# Designing a minibinder for a DUF3081 family protein

How can a small protein grip a surface that mixes exposed backbone, oily side chains and charges? This site on a DUF3081 family protein presents all three, across a strand and the neighbouring loops and helix. The starting binder, 77 residues long, meets it mainly with its first strand and second helix. All structures and effects on binding here are estimates from structure prediction, not measurements.

Target sequence: MDNKLTIKEFLRVFDCVRSSGKLLDNRYVLDEISAWHDYDGYTCWLGYKDVTVTLMFHGSLKIEFDKSSNYSDFTNQCLAMITANHSVKES

Starting binder: MEEKEKKILEAFKKSKSATDFLEKLIENGLLKDGESVEIIEESGDKFYPIIKSKDEKGREIIYIFENGDIKAKIPAQ

This is the structural model for those sequences.
Amino acid sequence: MDNKLTIKEFLRVFDCVRSSGKLLDNRYVLDEISAWHDYDGYTCWLGYKDVTVTLMFHGSLKIEFDKSSNYSDFTNQCLAMITANHSVKES
Amino acid sequence: MEEKEKKILEAFKKSKSATDFLEKLIENGLLKDGESVEIIEESGDKFYPIIKSKDEKGREIIYIFENGDIKAKIPAQ
Repeated sequence: MDNKLTIKEFLRVFDCVRSSGKLLDNRYVLDEISAWHDYDGYTCWLGYKDVTVTLMFHGSLKIEFDKSSNYSDFTNQCLAMITANHSVKES
Repeated sequence: MEEKEKKILEAFKKSKSATDFLEKLIENGLLKDGESVEIIEESGDKFYPIIKSKDEKGREIIYIFENGDIKAKIPAQ
């Protein structure tokens, strides 16, 4: 199974955070990962410290960070979240 | 071409996705704290890295990758 942060993995993490996270100020938060979207639904974000990953309307993924250690931590957290919540089902 | 640039270019050529490229850069010690990265990946196997790094004098240098090569290295002045 591919455990890299592709669009597919982004969506899995996004869904995990939204379904299992706590809603704080229009953002869902789980294990320090934030998930939010714009009000029009065109753009989705995952945030972790200085890491921001953006899923844009055209299916493009944008990855931004200043500290590579934070990006490494982010990917490890995402992989752990997907693995632990692999069976998360819709209600 | 600097040795760091050669290694970054080699990692870019071997990578199938933006995250694969970033993983290789980090594993090989090619990204340091304070070097910022922006990568846009389109659906499929095309991705467009922009790496904002600093030279030995602390000046910002922007690496732009296109067509499997380092397209530009622009001093920020």

Mutations are always in the binder. Each candidate is built from and compared with the current lead, initially the starting binder.

## The paired strands

Problem: Classify the predicted effect of E23->Y (second helix), E35->H (loop) and E41->L (first strand) on binding as increased, decreased or unchanged.

Solution: Essentially unchanged, so the lead stays. Binder Y23 leans more closely on target K4, and L41 reaches target I7. The strand pairing appears to slip: position 41 trades its backbone hydrogen bond to target L61 for one to G59, while binder V37 switches from target F65 to I63. Gains and losses may cancel.

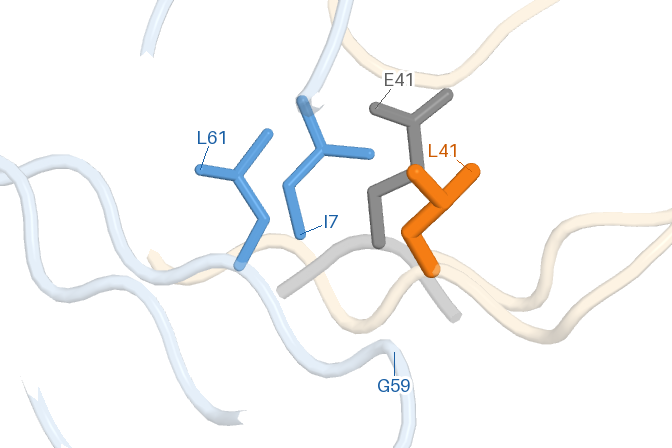
E41->L near target I7, G59 and L61, with the old side chain gray, the new one orange and target residues blue. Here and below, any dashes link polar atoms that lie close in one sampled model; the discussion ignores those that don't recur across predictions.

Problem: True or false: V37->T, in the first strand, changes predicted binding very little.

Solution: False; it deteriorates, and no reliable complex emerges. Binder V37 both hydrogen-bonds to the backbone of target F65 and lies against that residue. Threonine has a similar shape but replaces a methyl with a hydroxyl, probably a poor match for an aromatic neighbour.

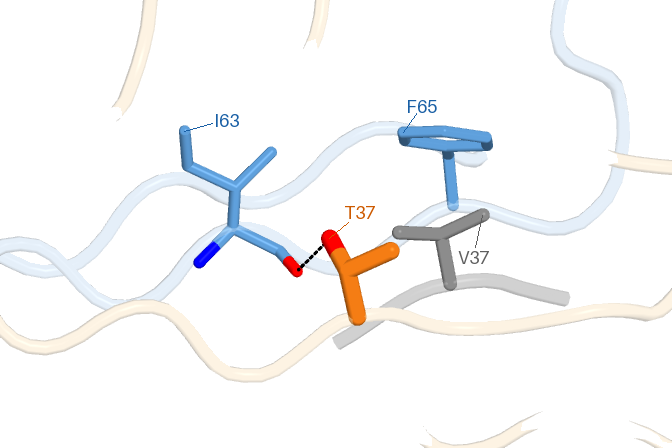
V37->T beside target I63 and F65.

Problem: Up, down or flat: predicted binding after T19->Y in the second helix, with I39->E and I40->W in the strand?

Solution: Down, with no dependable placement. In the lead, binder T19 touches target L5, I39 pairs with the backbone of target I63, and I40 rests against target K62. Added bulk or the new charge could each be responsible.

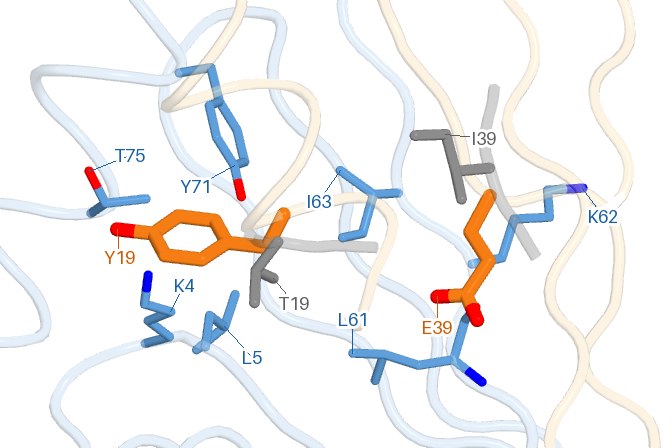
T19->Y and I39->E laid onto the earlier pose, near target K4, L5, L61, K62, I63, Y71 and T75.

## The second helix

Problem: Tell me if L22->I, in the second helix, compromises predicted binding.

Solution: It doesn't; it strengthens it greatly, and this candidate becomes the lead. Both side chains nestle against target I63, F65 and Y71, so isoleucine's branching nearer the backbone presumably fits this hydrophobic patch better. Binder T19 also gains a hydrogen bond to the backbone of target L5 and contact with F10, while binder D33 meets target K67.

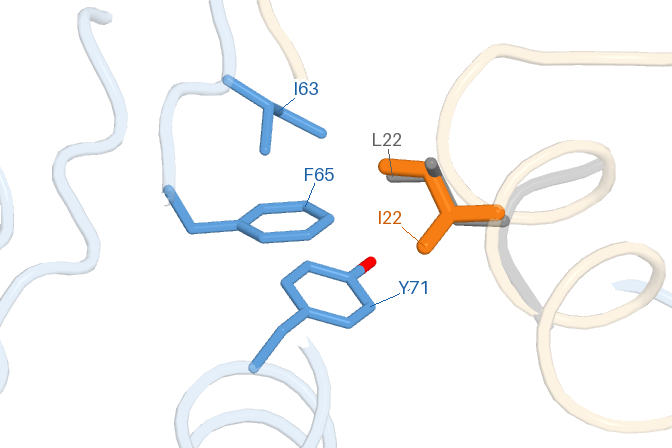
L22->I among target I63, F65 and Y71.

Problem: Predict the outcome of the neighbouring mutation E23->N on complex formation.

Solution: It is predicted to be disfavoured. Binder E23 only grazes target D2, whereas asparagine hydrogen-bonds to the backbone of target N3. However, binder T19 loses target F10, and binder E41 loses its packing with target L61. A new hydrogen bond need not mean a better interface.

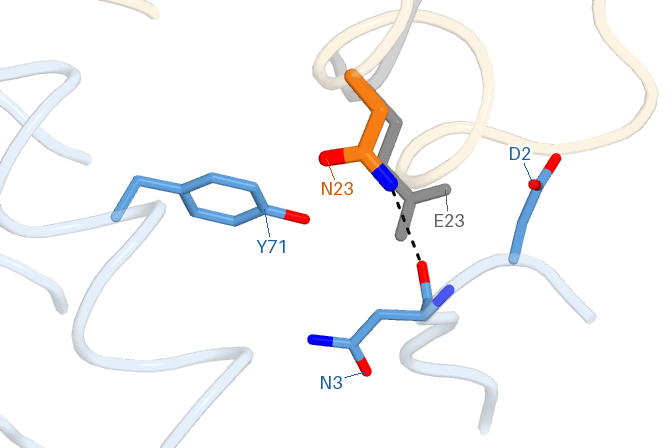
E23->N near target D2, N3 and Y71.

Problem: Classify the predicted effect of F12->I (first helix), T19->S and I39->V on binding.

Solution: Decreased. Binder S19 keeps its contacts with target L5 but lacks threonine's with N3 and F10, and binder D33 lets go of target K67 and S69. Binder V39 preserves the backbone pairing, and position 12 has no consistent target contact either way. The cost cannot be assigned to one mutation.

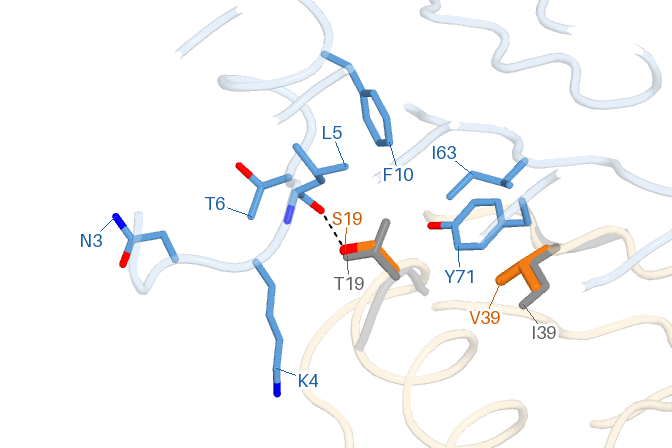
T19->S and I39->V with target N3, K4, L5, T6, F10, I63 and Y71.

Problem: True or false: I26->P, in the second helix, changes predicted binding very little.

Solution: False; it deteriorates sharply, leaving no trustworthy pose. Binder I26 sits against target S68. Proline has no backbone NH to donate, so it probably distorts the helix that also carries binder I22.

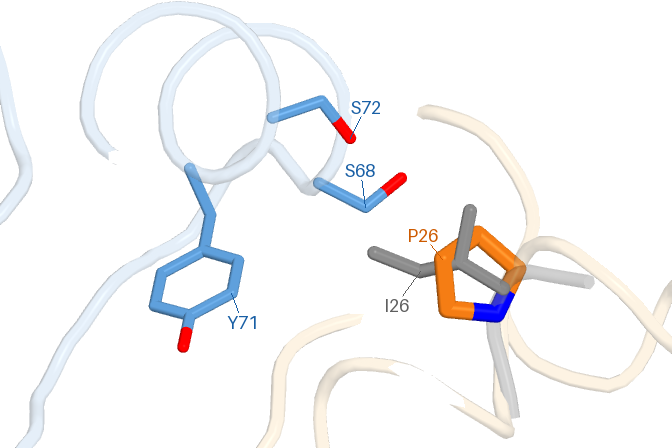
I26->P laid onto the earlier pose, near target S68, Y71 and S72.

## The first strand and its flanking loops

Problem: Up, down or flat: predicted binding after F12->I, E38->T and I39->V?

Solution: Up, and all three are carried forward. Binder T38 keeps glutamate's contact with target K62 and E64 without putting a negative charge beside E64, and binder S36 gains a hydrogen bond to target D66. The other two mutations also appeared in an unfavourable candidate, so relief of repulsion is a plausible explanation, though E38->T is not tested alone.

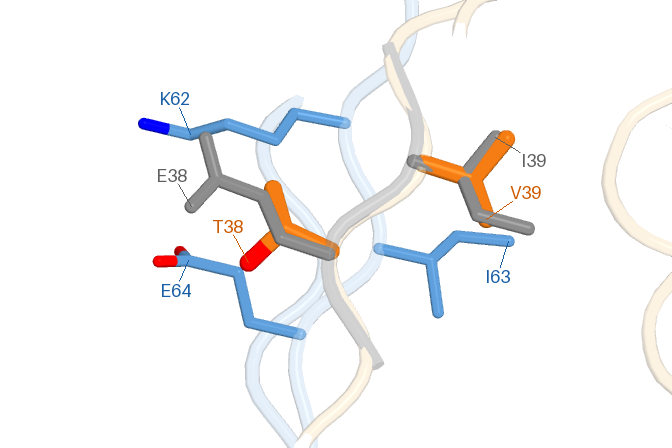
E38->T and I39->V opposite target K62, I63 and E64.

Problem: Tell me if E35->F, V39->I and E41->D compromise predicted binding.

Solution: Yes, severely. Binder F35 only skims the target, and I39 keeps its backbone pairing. Binder D41 adds a hydrogen bond to target S60 but loses glutamate's packing with L61. Contacts from binder T19, S36 and I40 to target F10, D66 and K62, respectively, also vanish, suggesting widespread loosening.

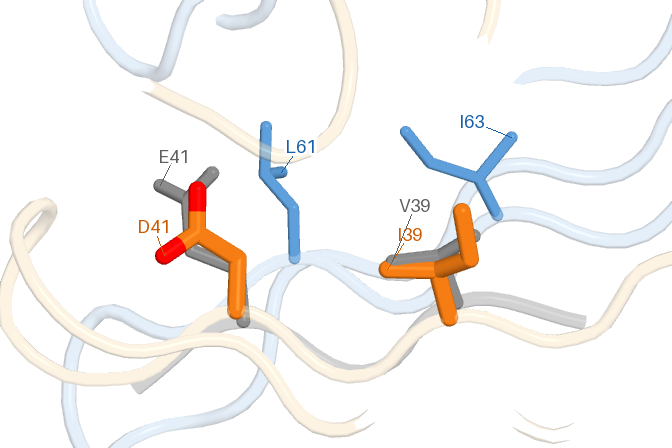
E41->D and V39->I beside target L61 and I63.

Problem: Predict the outcome of S43->P, in the loop after the strand, on complex formation.

Solution: It is predicted to be about unaffected, and the lead stands. Serine brushes target H58 and G59, while proline settles against G59. This loop apparently accommodates the ring without much profit.

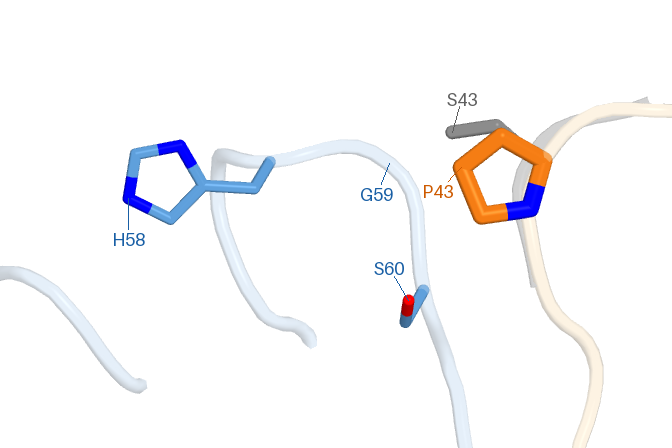
S43->P near target H58, G59 and S60.

## The helix and strand together

Problem: Classify the predicted effect of E23->N on binding in the current lead.

Solution: Decreased. Asparagine exchanges a faint contact with target K4 for faint ones with N3 and Y71. Binder T19 loses packing with target L5 and F10, and binder E41 with target L61. Asparagine's weak preference for helices could explain both results for this mutation.

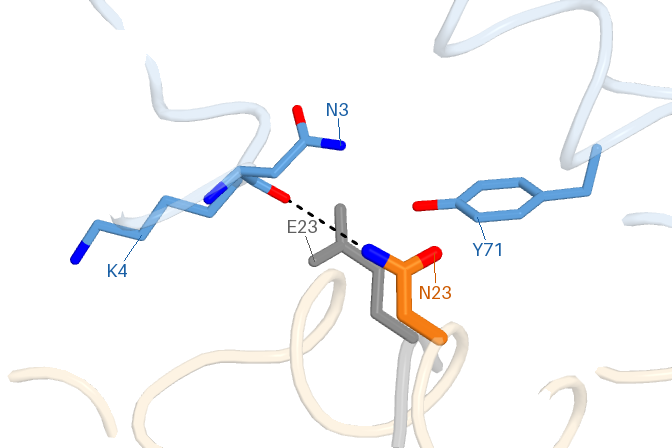
E23->N near target N3, K4 and Y71.

Problem: True or false: T19->S, S43->P and Y63->R (third strand) together change predicted binding very little.

Solution: False; it improves, making this the new lead. Binder S19 retains its hydrogen bond and packing with target L5, swapping target F10 for K4. Binder P43 meets target G59, and binder E42 gains a hydrogen bond to target S60. Binder position 63 stays without a regular target contact. Since S43->P alone was neutral and T19->S previously belonged to an unfavourable set, the credit remains unclear.

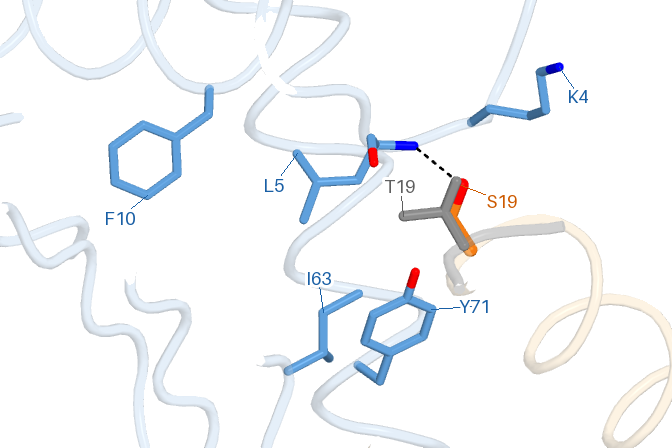
T19->S with target K4, L5, F10, I63 and Y71.

Problem: Up, down or flat: predicted binding after E23->A, V39->E and E42->D?

Solution: Far down, with no reliable docking. In the lead, binder E23 is peripheral, V39 pairs with target I63, and E42 hydrogen-bonds to target S60. Aspartate might fall short of that serine. Both candidates with glutamate at 39 fare poorly, hinting that charge is unwelcome there, although neither isolates it.

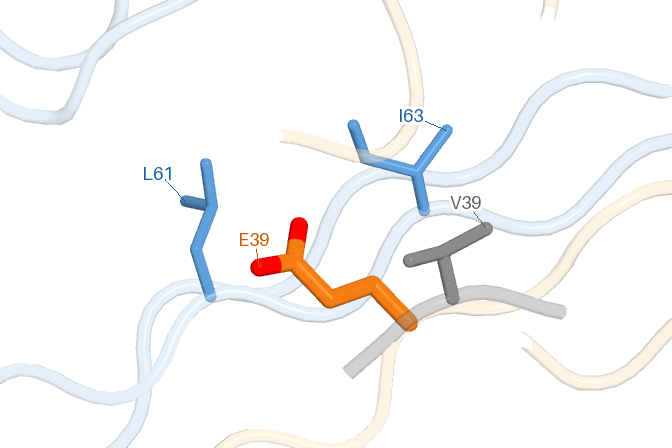
V39->E laid onto the earlier pose, beside target L61 and I63.

Problem: Tell me if I22->T, with the loop mutations K16->L and D33->Y, compromises predicted binding.

Solution: Yes, badly, and the pose becomes uncertain. In the lead, binder K16 scarcely reaches target K4, D33 lies against target K67, and I22 occupies the hydrophobic patch. A smaller, polar threonine in that patch is a likely cause, but the loop mutations may contribute.

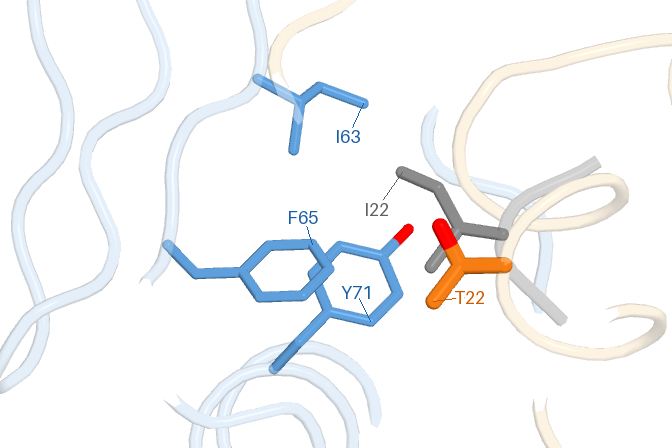
I22->T laid onto the earlier pose, among target I63, F65 and Y71.

Problem: Predict the outcome of the strand mutation I40->A on complex formation.

Solution: It is predicted to be strongly disfavoured. Isoleucine presses against target K62, whereas alanine hardly reaches it or L61. Lysine's long hydrocarbon stem offers a packing surface, and losing that contact, along with isoleucine's preference for strands, probably explains the drop.

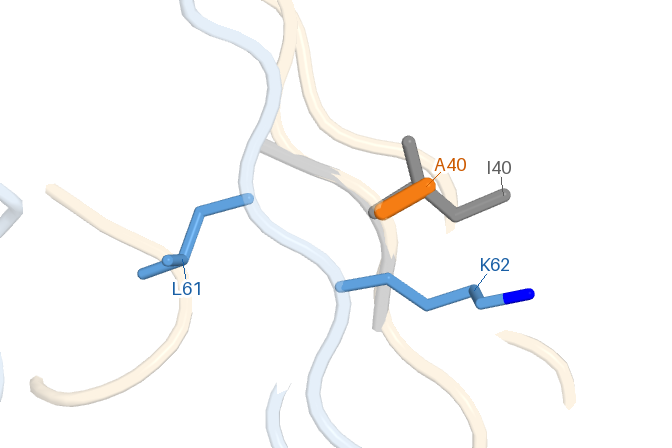
I40->A beside target L61 and K62.

Problem: Classify the predicted effect of S19->Y, E23->L and V37->L on binding.

Solution: Greatly decreased. Binder Y19 spreads over target N3, K4, L5 and T75 but loses the hydrogen bond to the L5 backbone, which serine and threonine can both make. Binder L23 has no lasting contact, L37 keeps valine's contacts with target F65, and binder L31 leaves target S68. The lost hydrogen bond is one possible cause.

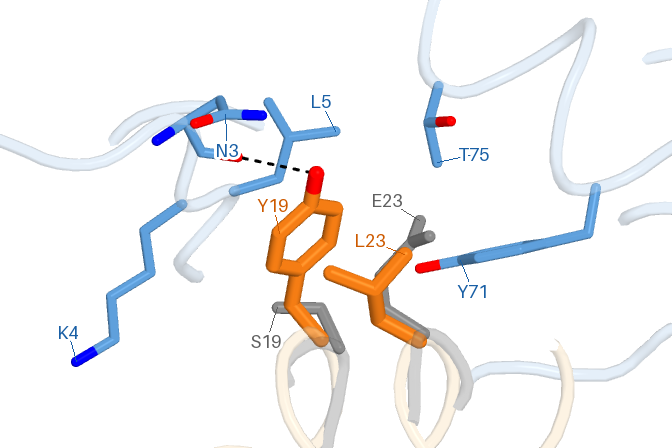
S19->Y and E23->L near target N3, K4, L5, Y71 and T75.

## The loop between helix and strand

Problem: True or false: I22->L, G34->N and T38->E change predicted binding very little.

Solution: False; it deteriorates. Binder L22 touches the same hydrophobic trio, but E38 again brings like charge near target E64. Binder N34 loses glycine's backbone hydrogen bond with target D66, perhaps because the loop needs glycine's flexibility. The two reversions fit the earlier results, though all three mutations could matter.

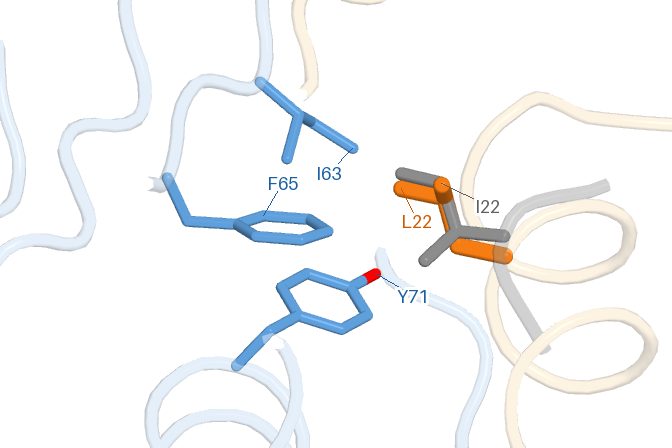
I22->L among target I63, F65 and Y71.

Problem: Up, down or flat: predicted binding after L31->M, D33->S and S36->E?

Solution: Steeply down, and the binder shifts position. Binder M31 keeps target F65 but loses S68, and S33 gives up target K67. Binder E36 replaces a hydrogen bond to target D66 with likely charge repulsion. Binder G34 also loses its bond to target D66, and binder S19 its hold on target L5.

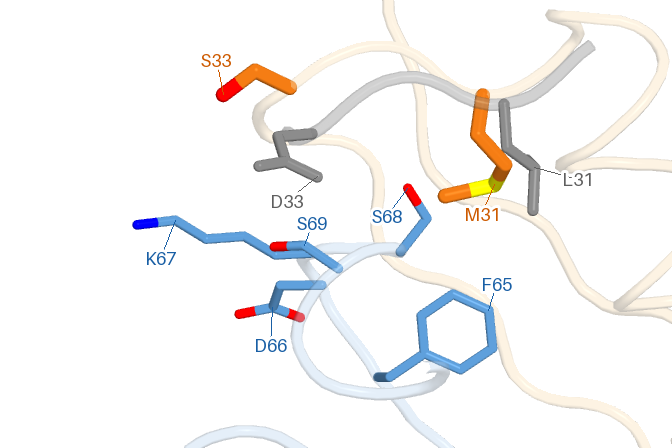
L31->M and D33->S near target F65, D66, K67, S68 and S69.

## What this target wants

The best design carries F12->I, T19->S, L22->I, E38->T, I39->V, S43->P and Y63->R. It is predicted to bind far better than the starting binder, with a confidently modelled interface.

Final binder: MEEKEKKILEAIKKSKSASDFIEKLIENGLLKDGESVTVIEEPGDKFYPIIKSKDEKGREIIRIFENGDIKAKIPAQ

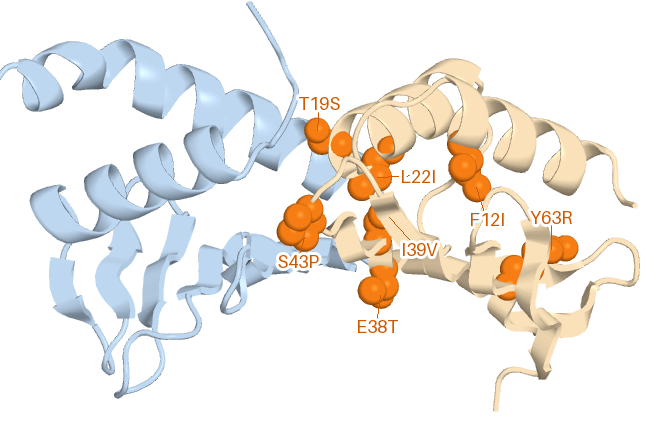
The whole final complex, with the target pale blue, the binder pale orange and side chains that differ from the start as orange spheres.

The predictions favour a binder strand whose positions 37, 39 and 41 pair with the backbone of target F65, I63 and L61. They prefer hydrophobic side chains at binder 37 and 40, with enough length at 40 to cover target K62, and isoleucine at binder 22 against target I63, F65 and Y71.

Less directly, they support small hydroxyl residues at binder 19, 36 and 38, facing the target's L5 backbone, D66 and E64, respectively. Valine at binder 39, glycine at 34 and glutamate at 42 also seem worth keeping.

They argue against threonine at binder 37, alanine at 40, asparagine at 23 and proline at 26. On the weaker evidence of combined mutations, they also discourage tyrosine at binder 19, threonine at 22 and glutamate at 36, 38 or 39.